# An antibody Fv against an actinomycete carrier domain

The target is a carrier domain-containing protein from Actinomycetes, or possibly one domain of it. The site is a mostly helical surface with an adjoining loop, where acidic residues flank a hydrophobic patch.

Target sequence: MDMVSVLKKALSEASEIPVESLQDDAALEQQGISSFQLVTAYVWLENELDISFQGDQMPYSTTVTIAELAKVVEEIRVGA

Starting Fv: VH: QVQLKQSDAELVKPGASVKISCKASGYNIARLIIHWVKQKPEQGLDWIGYIIIKLDLTKYNEKFKDKVTLTADKSSSTASMHLNSLTSEDSAVYFCKRNKMSVSYWGQGTTLTVSS VL: DILMTQSHKFMSTSVGDRVSITCKASQDVDDDLAWYQQKPGRSPKVLIYSATNRHTGVPDRFTGSGSGTDFTLTISNVQSEDLTDYFCQQGYSTPWTFGVGTKLELK

All structures and outcomes here are predictions, with no measured affinities behind them. H: and L: mark the binder's heavy and light chains, and unprefixed residues belong to the target. Numbering runs sequentially along each chain. Each variant is built on the best design so far and compared with it, and its substitutions are dropped unless stated otherwise.

## The heavy chain around Trp44

Q: Should I prioritize H:p.Ile33Phe with H:p.Lys59Gln?

A: No, predicted binding falls sharply. H:Ile33 in CDR-H1 rests against Trp44 and Asn47, and H:Lys59 in CDR-H2 forms a salt bridge with Glu13. The variant cannot be placed reliably on the target. Crowding by the ring or loss of the charge pair could be responsible.

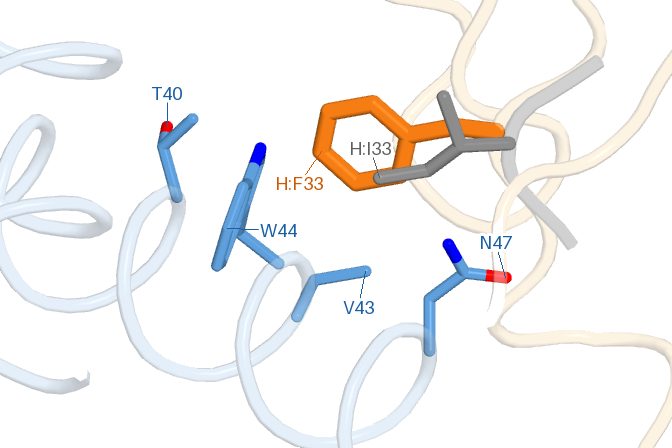
H:p.Ile33Phe near Val43, Trp44 and Asn47, with the old side chain gray, the new one orange and target residues blue. These views use one predicted model apiece and draw its polar contacts as dashes; the discussion ignores those that don't recur across predictions.

Q: Before I order H:p.Leu32Thr with H:p.Leu57Trp, do they hurt binding?

A: Yes, modelled binding suffers badly. H:Leu32 only grazes Asn47, while H:Leu57 in CDR-H2 lies against Phe36. No dependable complex emerges. Tryptophan may be too large beside Phe36, or the polar threonine may unsettle CDR-H1.

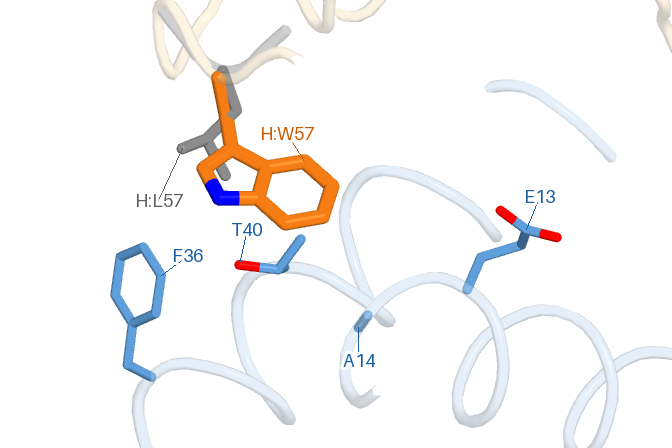
H:p.Leu57Trp with Glu13, Phe36 and Thr40.

Q: Is H:p.Tyr50Lys with H:p.Asn99Leu likely to be harmful?

A: Yes, it is predicted to be very harmful. H:Tyr50 in CDR-H2 hydrogen-bonds to Glu13 and leans on Trp44, and the backbone of H:Asn99 in CDR-H3 bonds to Asn47. The variant's position is uncertain. Lysine could pair with Glu13 but offers Trp44 no ring, and leucine might disturb CDR-H3.

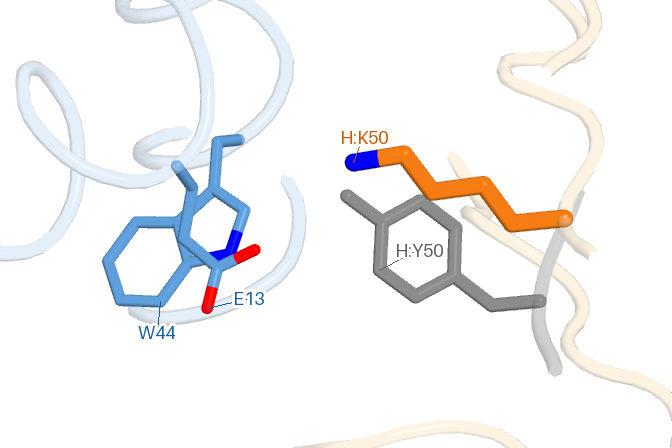
H:p.Tyr50Lys with Glu13 and Trp44.

## The rim and centre of the site

Q: Is H:p.Tyr27Leu with L:p.Tyr92Asn worth prioritizing?

A: There is no particular reason to, as predicted binding is about unchanged. Leucine gives up the CDR-H1 tyrosine's hydrogen bond to Asp50 and only brushes that residue. In CDR-L3, asparagine loses a faint contact with Glu20. H:Arg31 gains a bond to the Asp50 backbone, which may compensate.

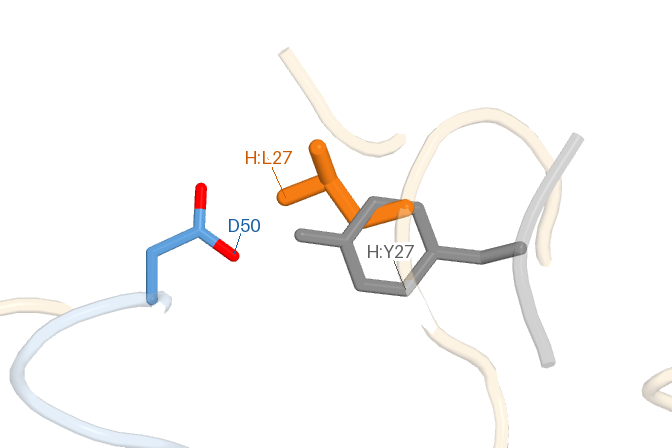
H:p.Tyr27Leu with Asp50.

Q: Would ordering H:p.Leu32Thr with H:p.Ile33Tyr cost me binding?

A: Yes, a large loss is expected. These neighbours meet Asn47, with H:Ile33 also touching Trp44, and their replacement leaves no trustworthy binding geometry. A second aromatic residue at position 33 suggests limited room, although the threonine has also appeared in a poor variant.

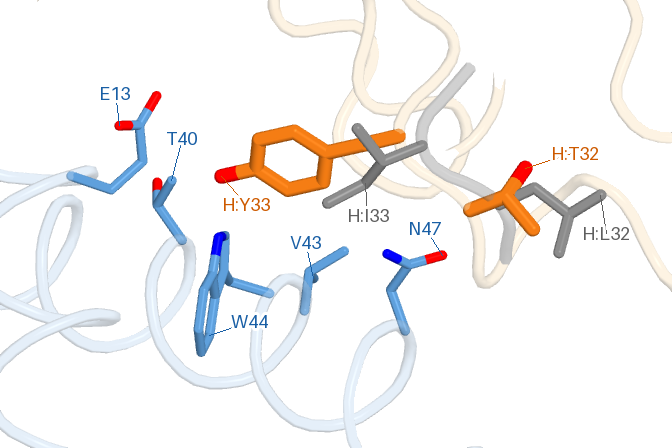
H:p.Ile33Tyr and H:p.Leu32Thr near Val43, Trp44 and Asn47.

Q: Is H:p.Leu55Tyr with L:p.Tyr92Val likely to do harm?

A: Yes, the computed harm is large. H:Leu55 in CDR-H2 nestles against Thr40 and Val43, whereas L:Tyr92 hardly reaches Glu20. The variant finds no convincing placement. Since asparagine was tolerated at the light-chain position, a bulky tyrosine against the helix seems the likelier cause.

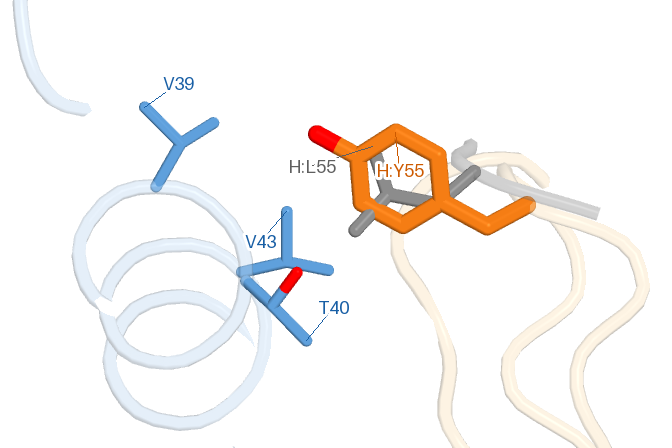
H:p.Leu55Tyr with Val39, Thr40 and Val43.

Q: Should I prioritize H:p.Ile33Val with L:p.Trp96Glu?

A: Yes, predicted binding rises greatly, and both are carried forward in the best design so far. Valine, one carbon smaller, keeps isoleucine's contacts with Trp44 and Asn47, including the backbone hydrogen bond. In CDR-L3, glutamate gives up tryptophan's contact with Trp44 and finds no lasting partner, while nearby L:Thr94 now touches and hydrogen-bonds to Glu13. Less bulk around Trp44 may let the Fv settle better, but neither substitution can be credited alone.

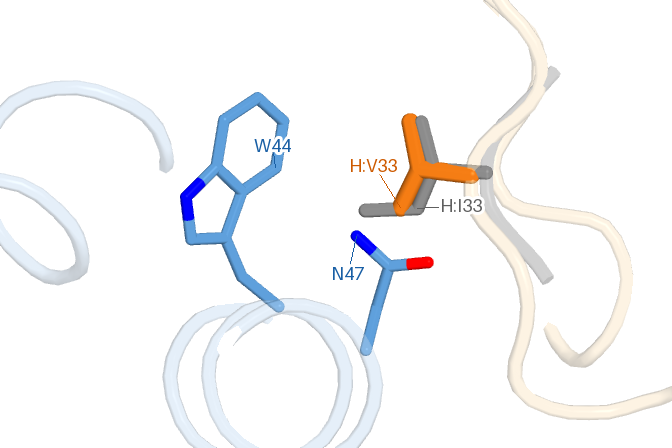
H:p.Ile33Val with Trp44 and Asn47.

## The Asp50 loop and the flanking helices

Q: Before I order H:p.Arg31Tyr with H:p.Leu32Gly, do they weaken binding?

A: Yes, severely, according to the prediction. H:Arg31 in CDR-H1 lies along Glu46, Asp50 and Ile51, makes a salt bridge with Asp50, and hydrogen-bonds to Ser52 and the Ile51 backbone. H:Leu32 skims Asn47. The new complex is unresolved. Tyrosine removes the charge, and glycine may loosen the loop.

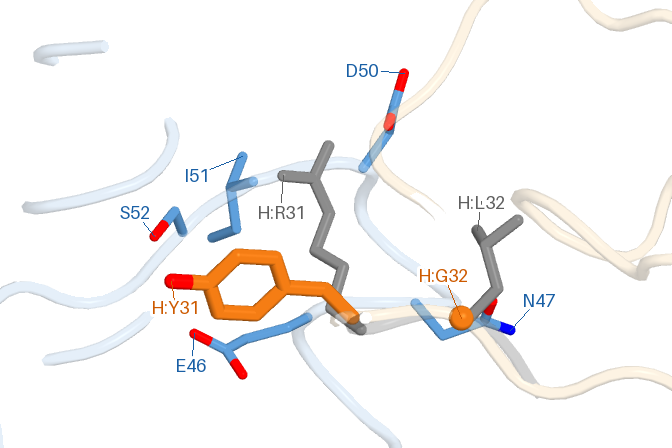
H:p.Arg31Tyr and H:p.Leu32Gly near Glu46, Asn47, Asp50, Ile51 and Ser52.

Q: Is H:p.Lys54Ala with H:p.Arg98Ser likely to be harmful?

A: Yes, a steep drop is predicted. H:Lys54 in CDR-H2 touches Val43 and pairs with Glu46. H:Arg98 in CDR-H3 pairs with Asp50 and bonds to the side chain and backbone of Asn47. No reliable arrangement remains, plausibly because short, neutral residues cannot reach or balance these acids.

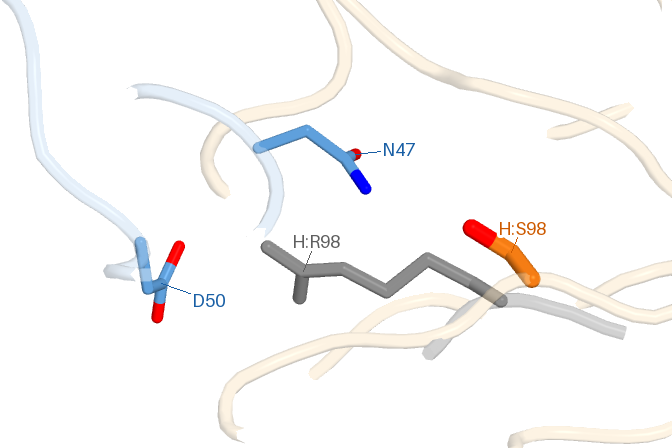
H:p.Arg98Ser with Asn47 and Asp50.

Q: Does H:p.Arg31Tyr with H:p.Lys100Arg deserve priority?

A: No, modelled binding falls a long way. Tyrosine still covers the Asp50 loop and hydrogen-bonds to Asp50, but the salt bridge and the bonds to Ile51 and Ser52 disappear. In CDR-H3, arginine keeps lysine's salt bridge with Asp50. Elsewhere, L:Thr94 leaves Glu13. The lost charge at position 31 is a plausible cause, though it is not isolated.

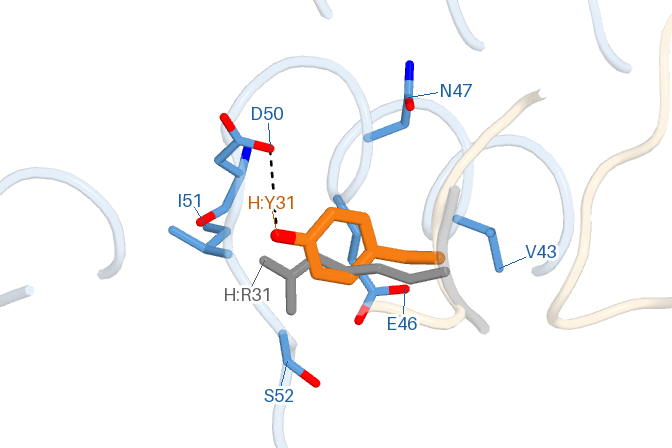
H:p.Arg31Tyr with Glu46, Asn47, Asp50, Ile51 and Ser52.

Q: If I order H:p.Leu55Arg with L:p.Asp32Ala, will binding suffer?

A: Yes, it is expected to suffer greatly. Arginine replaces the leucine against Thr40 and Val43, and alanine removes the CDR-L1 salt bridge with Lys9. The variant has no well-defined position. Like tyrosine, arginine may be too large and polar for this patch, but the missing charge pair could matter as much.

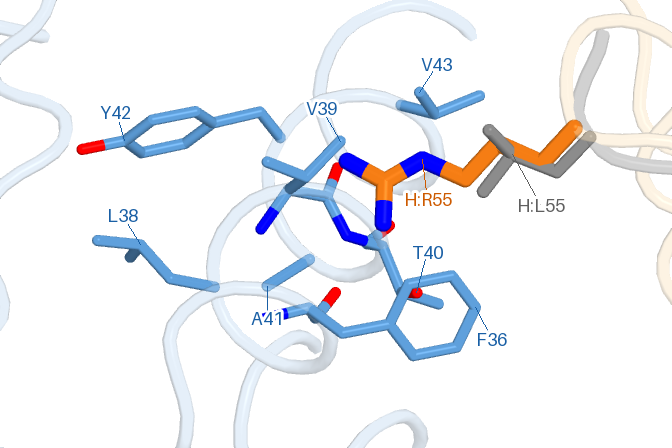
H:p.Leu55Arg, overlaid on the earlier design's pose, near Phe36, Val39, Thr40 and Val43.

Q: Is H:p.Leu32Ile with H:p.Lys100Asn likely to be damaging?

A: Yes, the predicted damage is large. Isoleucine grazes Asn47 just as leucine does. Asparagine loses the lysine's salt bridge with Asp50 and rests against Glu48 instead. That points toward the missing charge, although isoleucine could also alter its own loop.

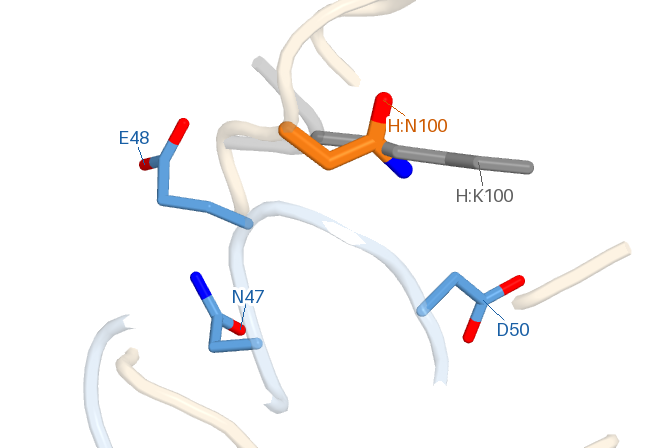
H:p.Lys100Asn with Asn47, Glu48 and Asp50.

Q: Should H:p.Arg31Lys with H:p.Leu57Glu be a priority?

A: No, predicted binding falls. Lysine keeps the charge but loses arginine's salt bridge and hydrogen bonds, only skimming Asn47, Ile51 and Ser52. Glutamate trades leucine's close fit against Phe36 for slight contact with Phe36 and Thr40. H:Ile52 also leaves Val43, and H:Met101 leaves Met1. Arginine's branched tip may matter beyond its charge, and an acid probably suits Phe36 poorly.

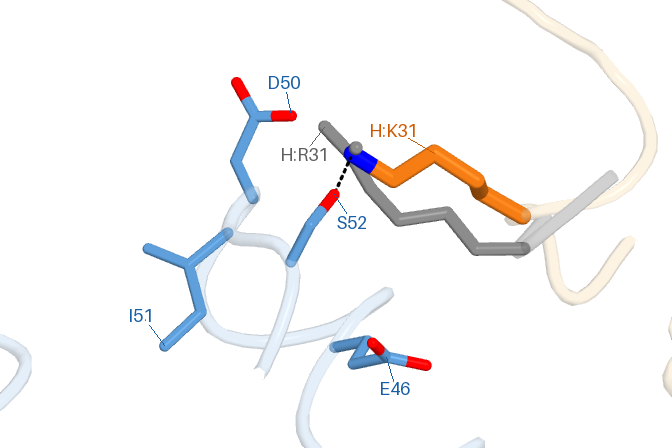
H:p.Arg31Lys with Glu46, Asp50, Ile51 and Ser52.

## CDR-H3 and the surrounding loops

Q: Before I order H:p.Lys100Arg with H:p.Met101Lys, do they hurt binding?

A: Yes, computed binding suffers heavily. Arginine again keeps the salt bridge with Asp50. H:Met101 lies against Met1, Val6, Glu48 and Leu49, whereas lysine retains only a backbone bond to Glu48. H:Arg31 also slips off Ile51. A positive charge may be unwelcome in this largely hydrophobic spot, but arginine at position 100 now appears in two poor variants and cannot be cleared.

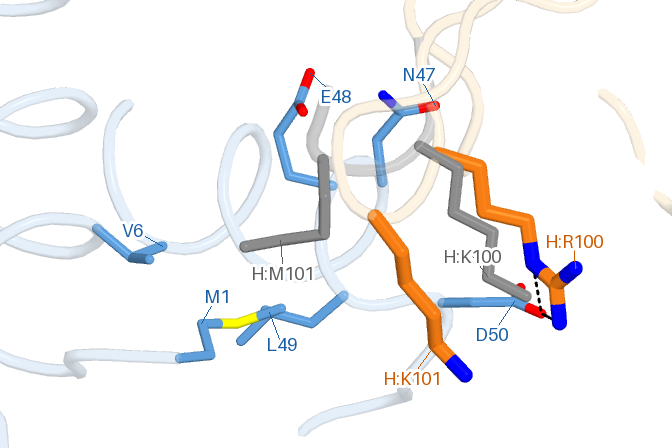
H:p.Met101Lys and H:p.Lys100Arg near Met1, Val6, Glu48, Leu49 and Asp50.

Q: Is H:p.Arg98Ser with H:p.Asn99Leu likely to be harmful?

A: Yes, it is predicted to be very harmful. Both original residues hydrogen-bond to Asn47, and the arginine also pairs with Asp50. The variant cannot be positioned with any certainty. Serine is probably too short to replace arginine, but each substitution has already featured in a poor variant, so the blame stays open.

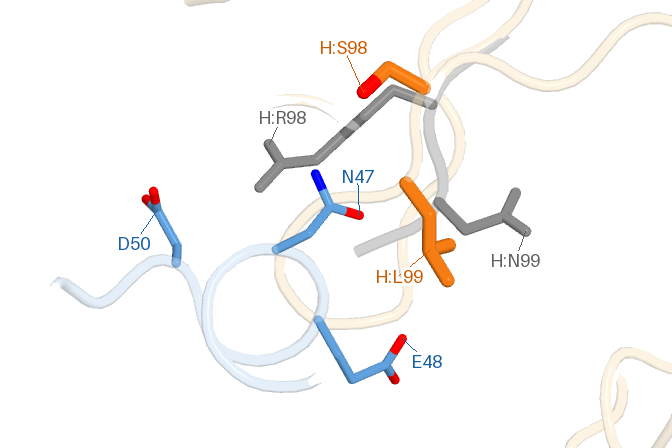
H:p.Arg98Ser and H:p.Asn99Leu with Asn47, Glu48 and Asp50.

Q: Should I prioritize H:p.Tyr50His with H:p.Met101Asn?

A: Not particularly, since predicted binding stays about the same. Histidine preserves tyrosine's bond to Glu13 and its contact with Trp44. Asparagine, like lysine before it, keeps only a backbone bond to Glu48. L:Asp32 sits closer to Lys9, while H:Arg31 loses its packing with Ile51 and L:Thr94 its packing with Glu13. Methionine's hydrophobic contacts therefore seem dispensable, at least alongside this histidine.

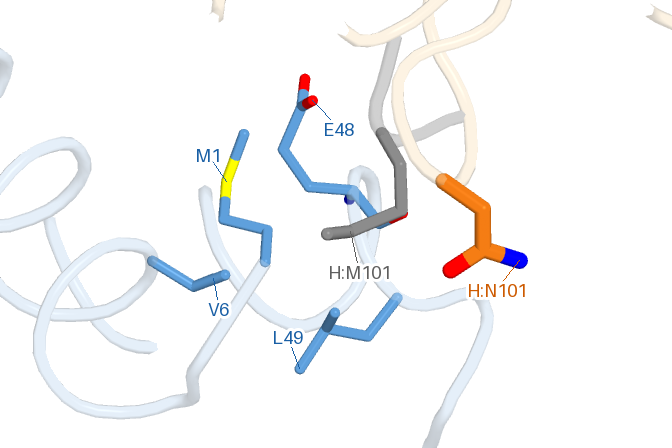
H:p.Met101Asn with Met1, Val6, Glu48 and Leu49.

Q: Would putting H:p.Tyr27His with H:p.Met101Arg on the order sheet hurt binding?

A: Yes, a large loss is predicted. Histidine loses tyrosine's bond to Asp50. Arginine keeps Met1 and the backbone bonds to Glu48, but leaves Val6 and Leu49. Elsewhere, H:Arg31 loses its bond to Ser52, H:Lys54 its salt bridge with Glu46, and L:Tyr92 a bond to Glu20. Because neutral asparagine was tolerated at position 101, positive charge there is a reasonable suspect, though unproven.

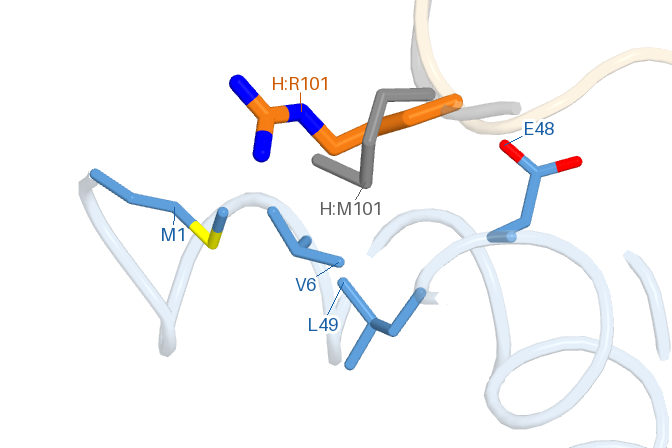
H:p.Met101Arg with Met1, Val6, Glu48 and Leu49.

Q: Is H:p.Ser102Gly with L:p.Ser93Thr likely to be harmful?

A: No, it is predicted to be beneficial, and both are carried forward. Neither serine, in CDR-H3 or CDR-L3, holds a lasting contact with the target. Glycine now just brushes Glu48, threonine stays clear, and H:Met101 loses Met1. These contacts do not explain the gain, which might come from a change in loop shape.

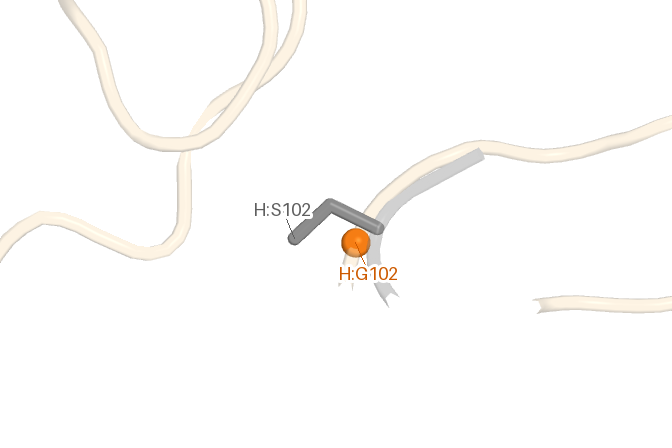
H:p.Ser102Gly, with no target residue near enough to be drawn.

## The whole interface

The best design overall carries H:p.Ile33Val, H:p.Ser102Gly, L:p.Ser93Thr and L:p.Trp96Glu. It is predicted to bind far better than the starting Fv, and its interface is modelled with confidence.

Final Fv: VH: QVQLKQSDAELVKPGASVKISCKASGYNIARLVIHWVKQKPEQGLDWIGYIIIKLDLTKYNEKFKDKVTLTADKSSSTASMHLNSLTSEDSAVYFCKRNKMGVSYWGQGTTLTVSS VL: DILMTQSHKFMSTSVGDRVSITCKASQDVDDDLAWYQQKPGRSPKVLIYSATNRHTGVPDRFTGSGSGTDFTLTISNVQSEDLTDYFCQQGYTTPETFGVGTKLELK

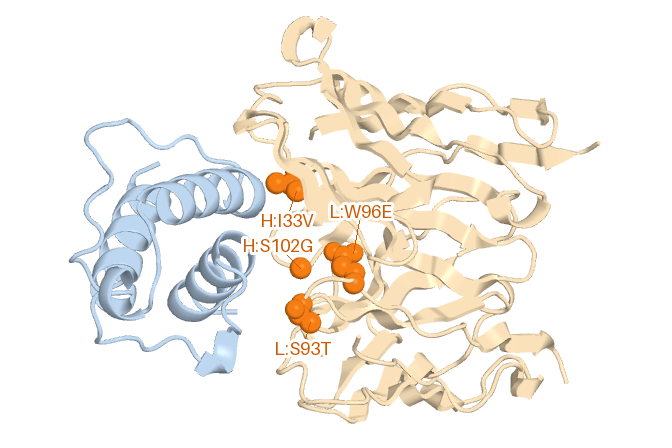
The final complex, with the target pale blue, the binder pale orange and side chains that differ from the start as orange spheres.

Q: What does this target want from a binder?

A: The predictions favor long, positive side chains around its acids: H:Arg31, H:Arg98 and H:Lys100 at Asp50, H:Lys54 at Glu46, and H:Lys59 at Glu13. On the light chain, L:Asp32 supplies the opposite charge for Lys9.

Across Phe36, Thr40, Val43 and Trp44, they favor modest aliphatic residues, namely H:Val33, H:Ile52, H:Leu55 and H:Leu57. Heavy-chain position 50 suits a ring that can hydrogen-bond to Glu13, either tyrosine or histidine. Backbone bonds from H:Val33 and H:Asn99 hold Asn47, and position 101 reaches Glu48 with either methionine or asparagine. The preferred design also has glutamate replacing tryptophan at light-chain position 96, with L:Thr94 bonding to Glu13, as well as H:Gly102 and L:Thr93.

The predictions argue against larger residues at heavy-chain positions 33, 55 and 57, an acid facing Phe36, positive charge at position 101, and removing salt bridges. Even swapping lysine and arginine at positions 31 and 100 calls for caution. Every substitution was tried with a partner, so these preferences remain inferences.